The target is a bacterial thiamine-binding protein domain-containing protein.

Target sequence: MSVLLEFSMFPIDKGESISEYVSRVLSVIDGGGVSYRLTAMGTVLETETLDDALRFIREGYAKLEPDCNRVSVYAKLDIRKGKSGRMQQKVESVEKKVGKKLKTA

Starting nanobody sequence: QWQLVESGGGLVQAGGSLRLSCTASGFTGIIMMMGWYRQTAGNEREWVAFIDIYGQPLYADSVKGRFTISRDNAKNTVYLQMNSLKPEDTAVYYCAAIVPSWGDAKMYWGQGTPVTVSS

All structures and binding outcomes here are computed predictions, not measurements.

## Variant 1: positions 32, 58 and 102

Changing M to L at position 32, L to I at position 58 and W to Y at position 102 is expected to enhance affinity over the starting nanobody. In CDR1, L32 keeps target F10 and Y74 but gives up M41. In CDR2, I58 rests against target I12 and R70, which leucine only grazes. In CDR3, Y102 retains contact with target L38 and T39, including a backbone hydrogen bond to T39, and adds A40.

Elsewhere, binder M33, W47 and P100 pick up target I12, D13 and M41, respectively. The fit seems closer overall, though no single edit can take the credit. This variant becomes the parent.

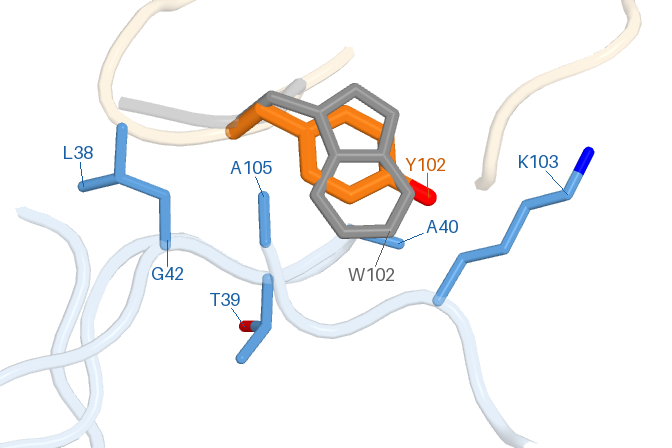
W to Y at position 102, with the old side chain gray, the new one orange and target residues, including L38, T39 and A40, blue. The close-ups each come from a single predicted structure, whose polar contacts are dashed; a bond that most other predictions lack is treated as absent in the text.

## Variant 2: positions 58, 100 and 102

With I to V at position 58, P to K at position 100 and Y to W at position 102, the nanobody is predicted to bind more weakly. The shorter V58 loses target I12, K100 trades target M41 for a salt bridge to E6, and W102 holds only target A40. Binder D104 and A105 also lose their hydrogen bonds to target S19. The new charge pair apparently cannot repay these losses, and the parent stays.

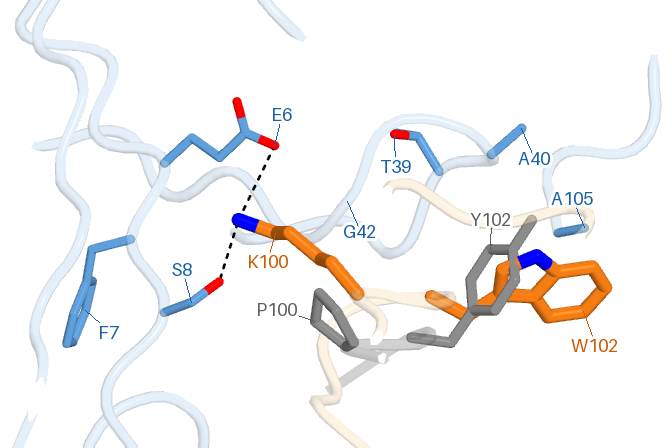
Y to W at position 102 and P to K at position 100, near target E6, T39 and A40.

## Variant 3: position 107

The edit M to N at position 107 is expected to hurt considerably. The parent's methionine lies against target G15, whereas the variant cannot be placed reliably. Glycine leaves its backbone exposed, and a long nonpolar side chain may cover it better than a short amide. M107 is kept.

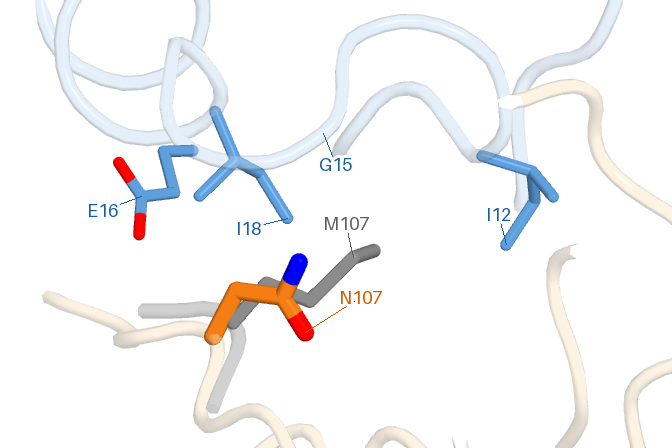
M to N at position 107, overlaid on the parent's pose beside target G15, E16 and I18.

## Variant 4: position 32

Changing L to E at position 32 is computed to be highly unfavorable. Leucine sits against the rings of target F10 and Y74, and glutamate yields no dependable model of the complex. The likely cost is burying a negative charge against an aromatic patch. The parent retains L32.

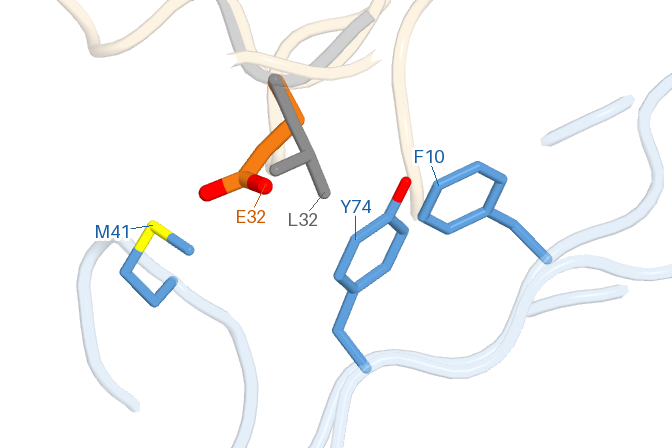
L to E at position 32, set on the parent's pose with target F10, M41 and Y74.

## Variant 5: position 101

The edit S to E at position 101 is expected to help. Serine only brushes target T39 and A40, and glutamate only brushes A40, so the residue's own contacts do not explain the result. The gains lie elsewhere: binder I30 reaches target A40, binder M33 reaches target Y74, and framework Y37 hydrogen-bonds to the backbone of target K14. The effect may be indirect, through how CDR3 sits. E101 joins the parent.

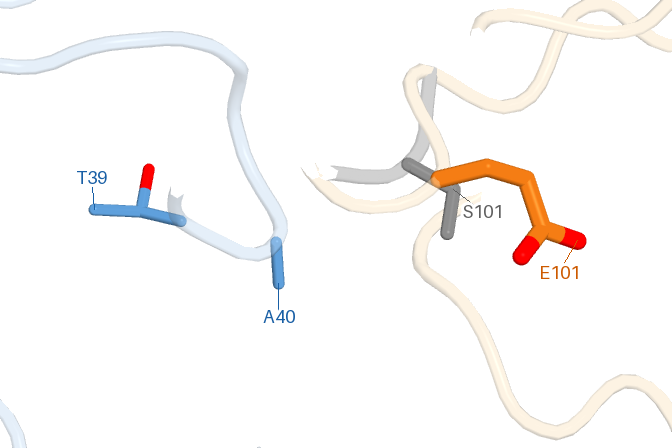
S to E at position 101, next to target T39 and A40.

## Variant 6: positions 30, 102 and 107

Together, I to F at position 30, Y to L at position 102 and M to Y at position 107 are expected to reduce affinity sharply. In the parent, I30 touches target A40 and M41, Y102 spans target L38 to A40, and M107 covers target G15 and I18. The variant has no trustworthy pose. The new rings may crowd their sites, or the lost tyrosine may matter more, but the effects cannot be separated. None of the edits is kept.

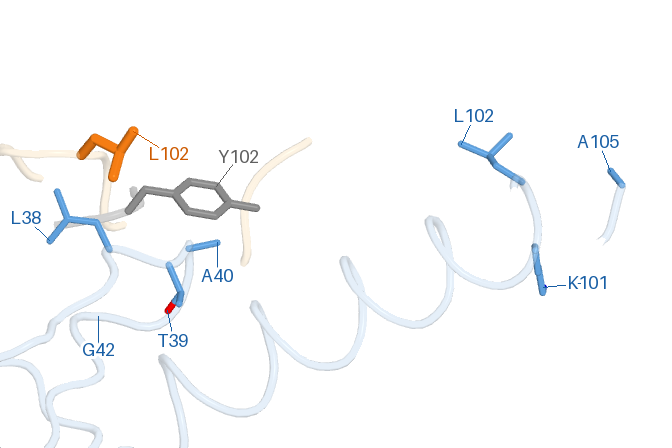
Y to L at position 102, with target L38, T39, A40 and G42.

## Variant 7: position 98

With I to L at position 98, the nanobody is predicted to bind far more weakly. Isoleucine in CDR3 contacts target F10 and I18, while the leucine variant finds no convincing placement. Since the two are equal in size and both hydrophobic, the site probably depends on where the side chain branches. I98 stays.

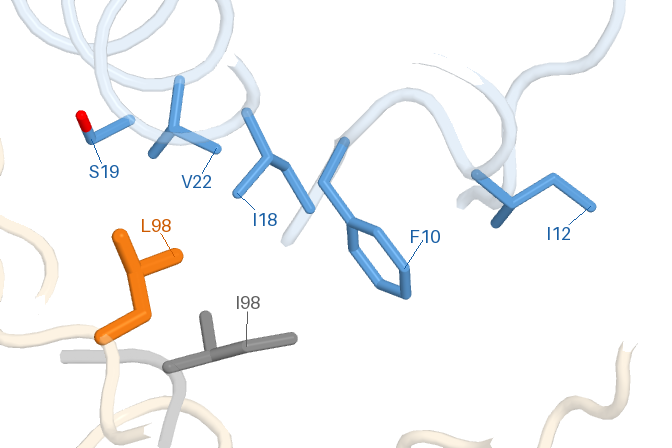
I to L at position 98, among target F10, I12, I18 and V22.

## Variant 8: position 100

Changing P to V at position 100 is computed to be strongly unfavorable. Proline leans on target M41, and with valine the binding geometry is too uncertain to read. Nonpolar character alone seems insufficient, and valine's branch next to the backbone may suit this part of CDR3 poorly. The edit is dropped.

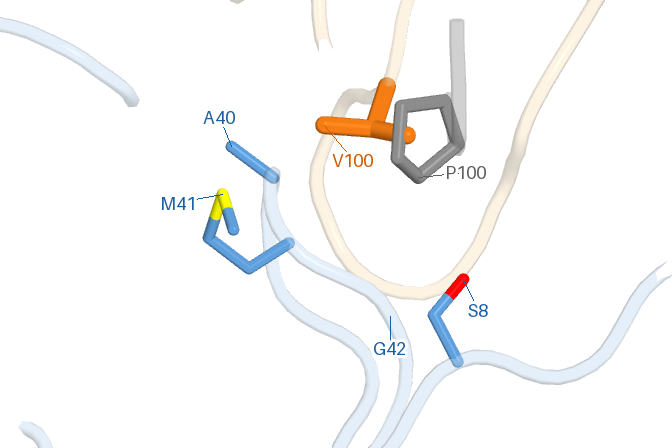
P to V at position 100, superimposed on the parent's pose near target A40, M41 and G42.

## Variant 9: positions 33, 58 and 102

The combination of M to Q at position 33, I to W at position 58 and Y to H at position 102 is expected to hurt badly. The parent's M33 nestles among target F10, I12 and Y74, its I58 meets target I12 and R70, and its Y102 lines target L38 to A40. No reliable complex emerges for the variant. Added polarity at 33, bulk at 58 or a smaller ring at 102 could each contribute. The parent is unchanged.

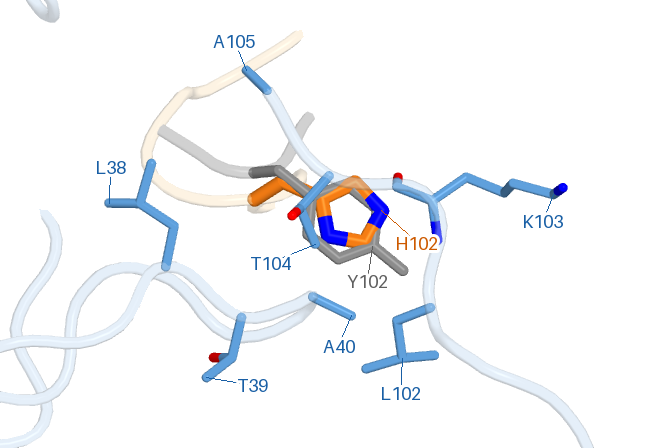
Y to H at position 102, alongside target L38, T39 and A40.

## Variant 10: position 102

The edit Y to M at position 102 is expected to reduce affinity greatly. Tyrosine lies along target L38, T39 and A40 and bonds backbone to backbone with T39, whereas methionine leaves the pose unresolved. Methionine could in principle make the same bond, which suggests that the flat ring helps hold the loop in place. Y102 is retained.

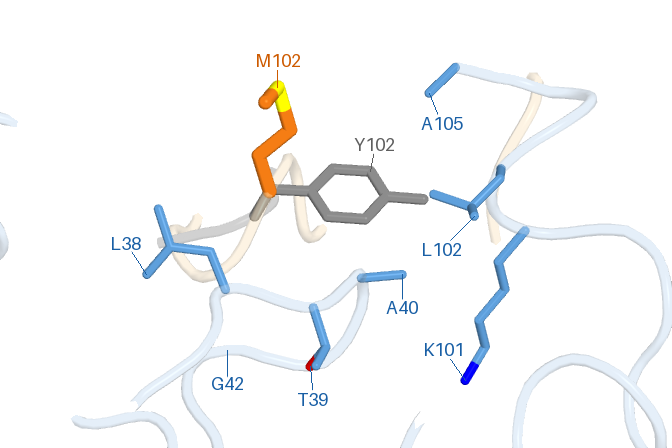
Y to M at position 102, overlaid on the parent's pose by target L38, T39 and A40.

## Variant 11: positions 28, 101 and 102

A variant with T to L at position 28, E to P at position 101 and Y to V at position 102 is predicted to bind much more weakly. Position 28 has no lasting target contact before or after, and P101 has none either. V102 meets target L26 and L38 but lets go of T39 and A40, backbone bond included. Binder Y37 also loses its bond to target K14. A rearranged CDR3 is a plausible cause, though no one edit can be blamed. All are discarded.

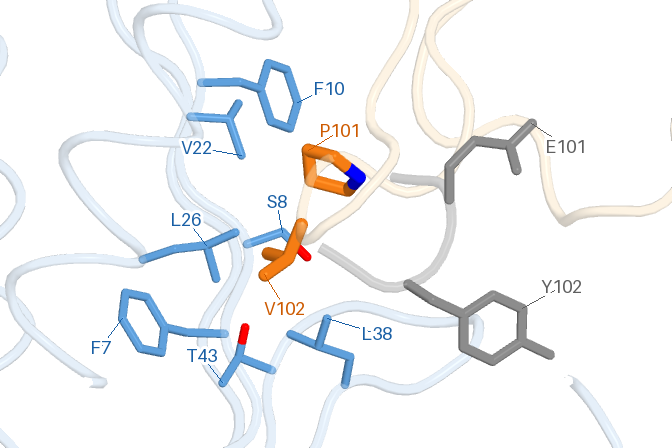
Y to V at position 102 and E to P at position 101, with the parent laid onto the variant's pose near target L26 and L38.

## Variant 12: position 98

Changing I to D at position 98 is computed to be very unfavorable. Isoleucine offers target F10 and I18 a hydrocarbon surface, while aspartate gives no credible pose. A short, charged side chain would probably have to shed water here with no partner to compensate. The parent keeps I98.

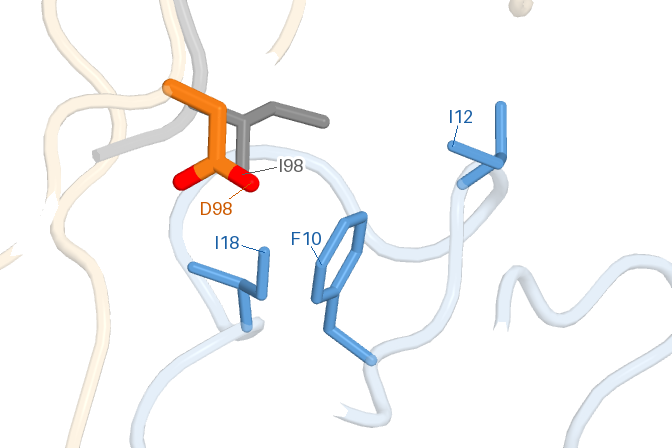
I to D at position 98, placed on the parent's pose with target F10, I12 and I18.

## Variant 13: position 106

The edit K to Y at position 106 is expected to hurt substantially. Lysine only skims target I18 and S19, yet the tyrosine variant cannot be positioned with any certainty. Such light contacts do not explain so large an effect. K106 remains.

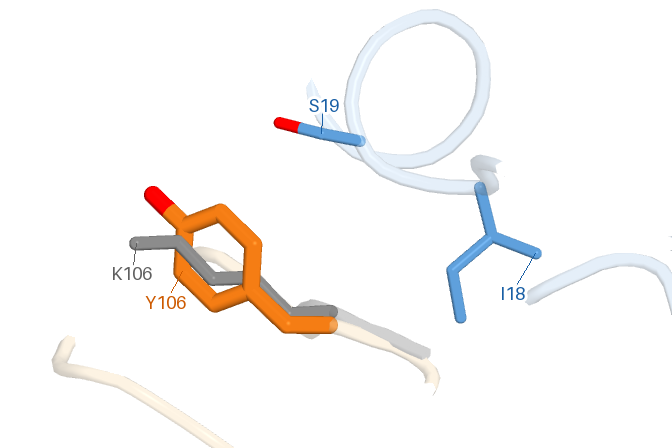
K to Y at position 106, beside target I18 and S19.

## Variant 14: position 100

With P to M at position 100, the nanobody is predicted to bind more tightly. Methionine keeps target M41 and extends to G42. Binder L32 gains target M41, binder A105 gains target I18, and binder G103 forms a backbone hydrogen bond with target T39. In exchange, binder L32 and M33 leave target Y74, and Y102 leaves target L38.

Unlike valine, methionine is long and unbranched, and unlike lysine it is uncharged, which may let it follow this target loop while CDR3 settles. The edit is carried into the parent.

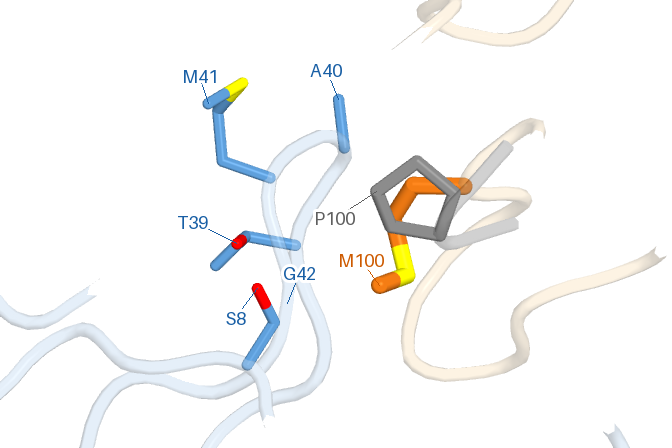
P to M at position 100, with target T39, A40, M41 and G42.

## Variant 15: position 32

Changing L to Y at position 32 is expected to reduce affinity. Tyrosine preserves leucine's contacts with target F10 and M41 and adds a hydrogen bond to the M41 backbone, while binder M100 gains target F10. These gains do not account for the outcome, although fitting a larger ring or burying its hydroxyl may carry a cost. L32 stays.

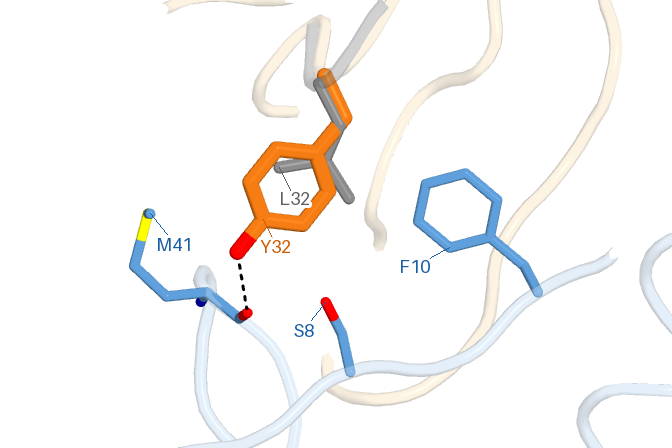
L to Y at position 32, near target S8, F10 and M41.

## Variant 16: position 102

The edit Y to R at position 102 is computed to be severely unfavorable. Tyrosine rests on target T39 and A40, but arginine finds no stable partner and the nanobody shifts. Binder L32 loses target F10 and M41, binder I30 slides from target M41 to T39, and binder Y54 picks up target E6 and a hydrogen bond to the M41 backbone. As with methionine, a flexible chain seems unable to replace the ring. The edit is not kept.

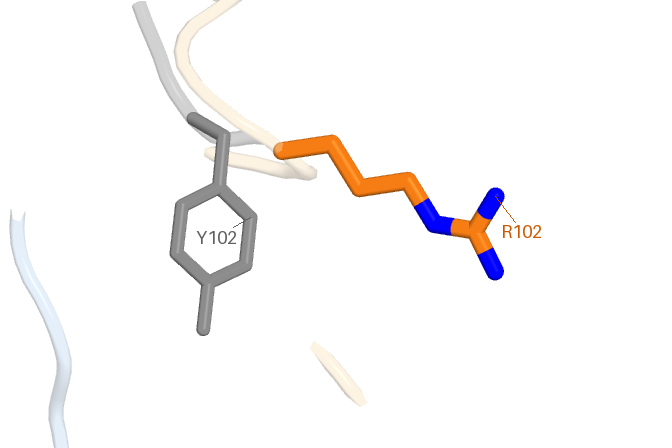
Y to R at position 102, with the parent laid onto the variant's pose and no target residue near enough to draw.

## The resulting design

Variant 14 is the best overall and is predicted to bind far more tightly than the starting nanobody, although confidence in its modelled interface is only moderate. It carries L32, I58, M100, E101 and Y102.

Final sequence: QWQLVESGGGLVQAGGSLRLSCTASGFTGIILMMGWYRQTAGNEREWVAFIDIYGQPIYADSVKGRFTISRDNAKNTVYLQMNSLKPEDTAVYYCAAIVMEYGDAKMYWGQGTPVTVSS

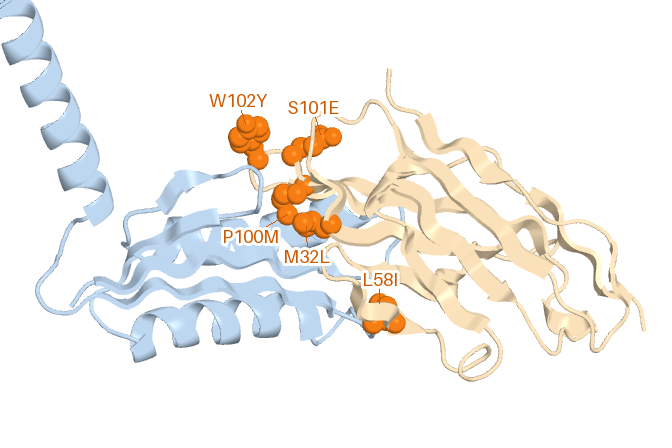
The whole final complex, with the target pale blue, the binder pale orange and side chains that differ from the start as orange spheres.

## What this target wants

The predictions favor nonpolar, closely fitted cover for target F10, I12, I18 and M41, supplied by binder I30, L32, M33, I58, I98 and M100. Shape appears to matter alongside hydrophobicity: position 98 prefers isoleucine even to leucine, 32 prefers leucine to tyrosine, and 100 prefers methionine to proline and especially to valine. Beside target T39 and A40, the models favor a large aromatic ring at 102, with tyrosine in the best designs. They also favor M107 over target G15, and E101 and K106 despite their scant contact.

Several unedited binder residues support the modelled interface, though their preferences are untested. Y37 hydrogen-bonds to the backbone of target I12 and G15, D52 to target Y74, D104 to target S19 and W109 to target E16, while W47 and F50 cover target I12.

The predictions argue against acidic residues at 32 or 98, flexible chains at 102, asparagine at 107 and tyrosine at 106. They also caution against keeping an edit merely because it adds a salt bridge or a hydrogen bond.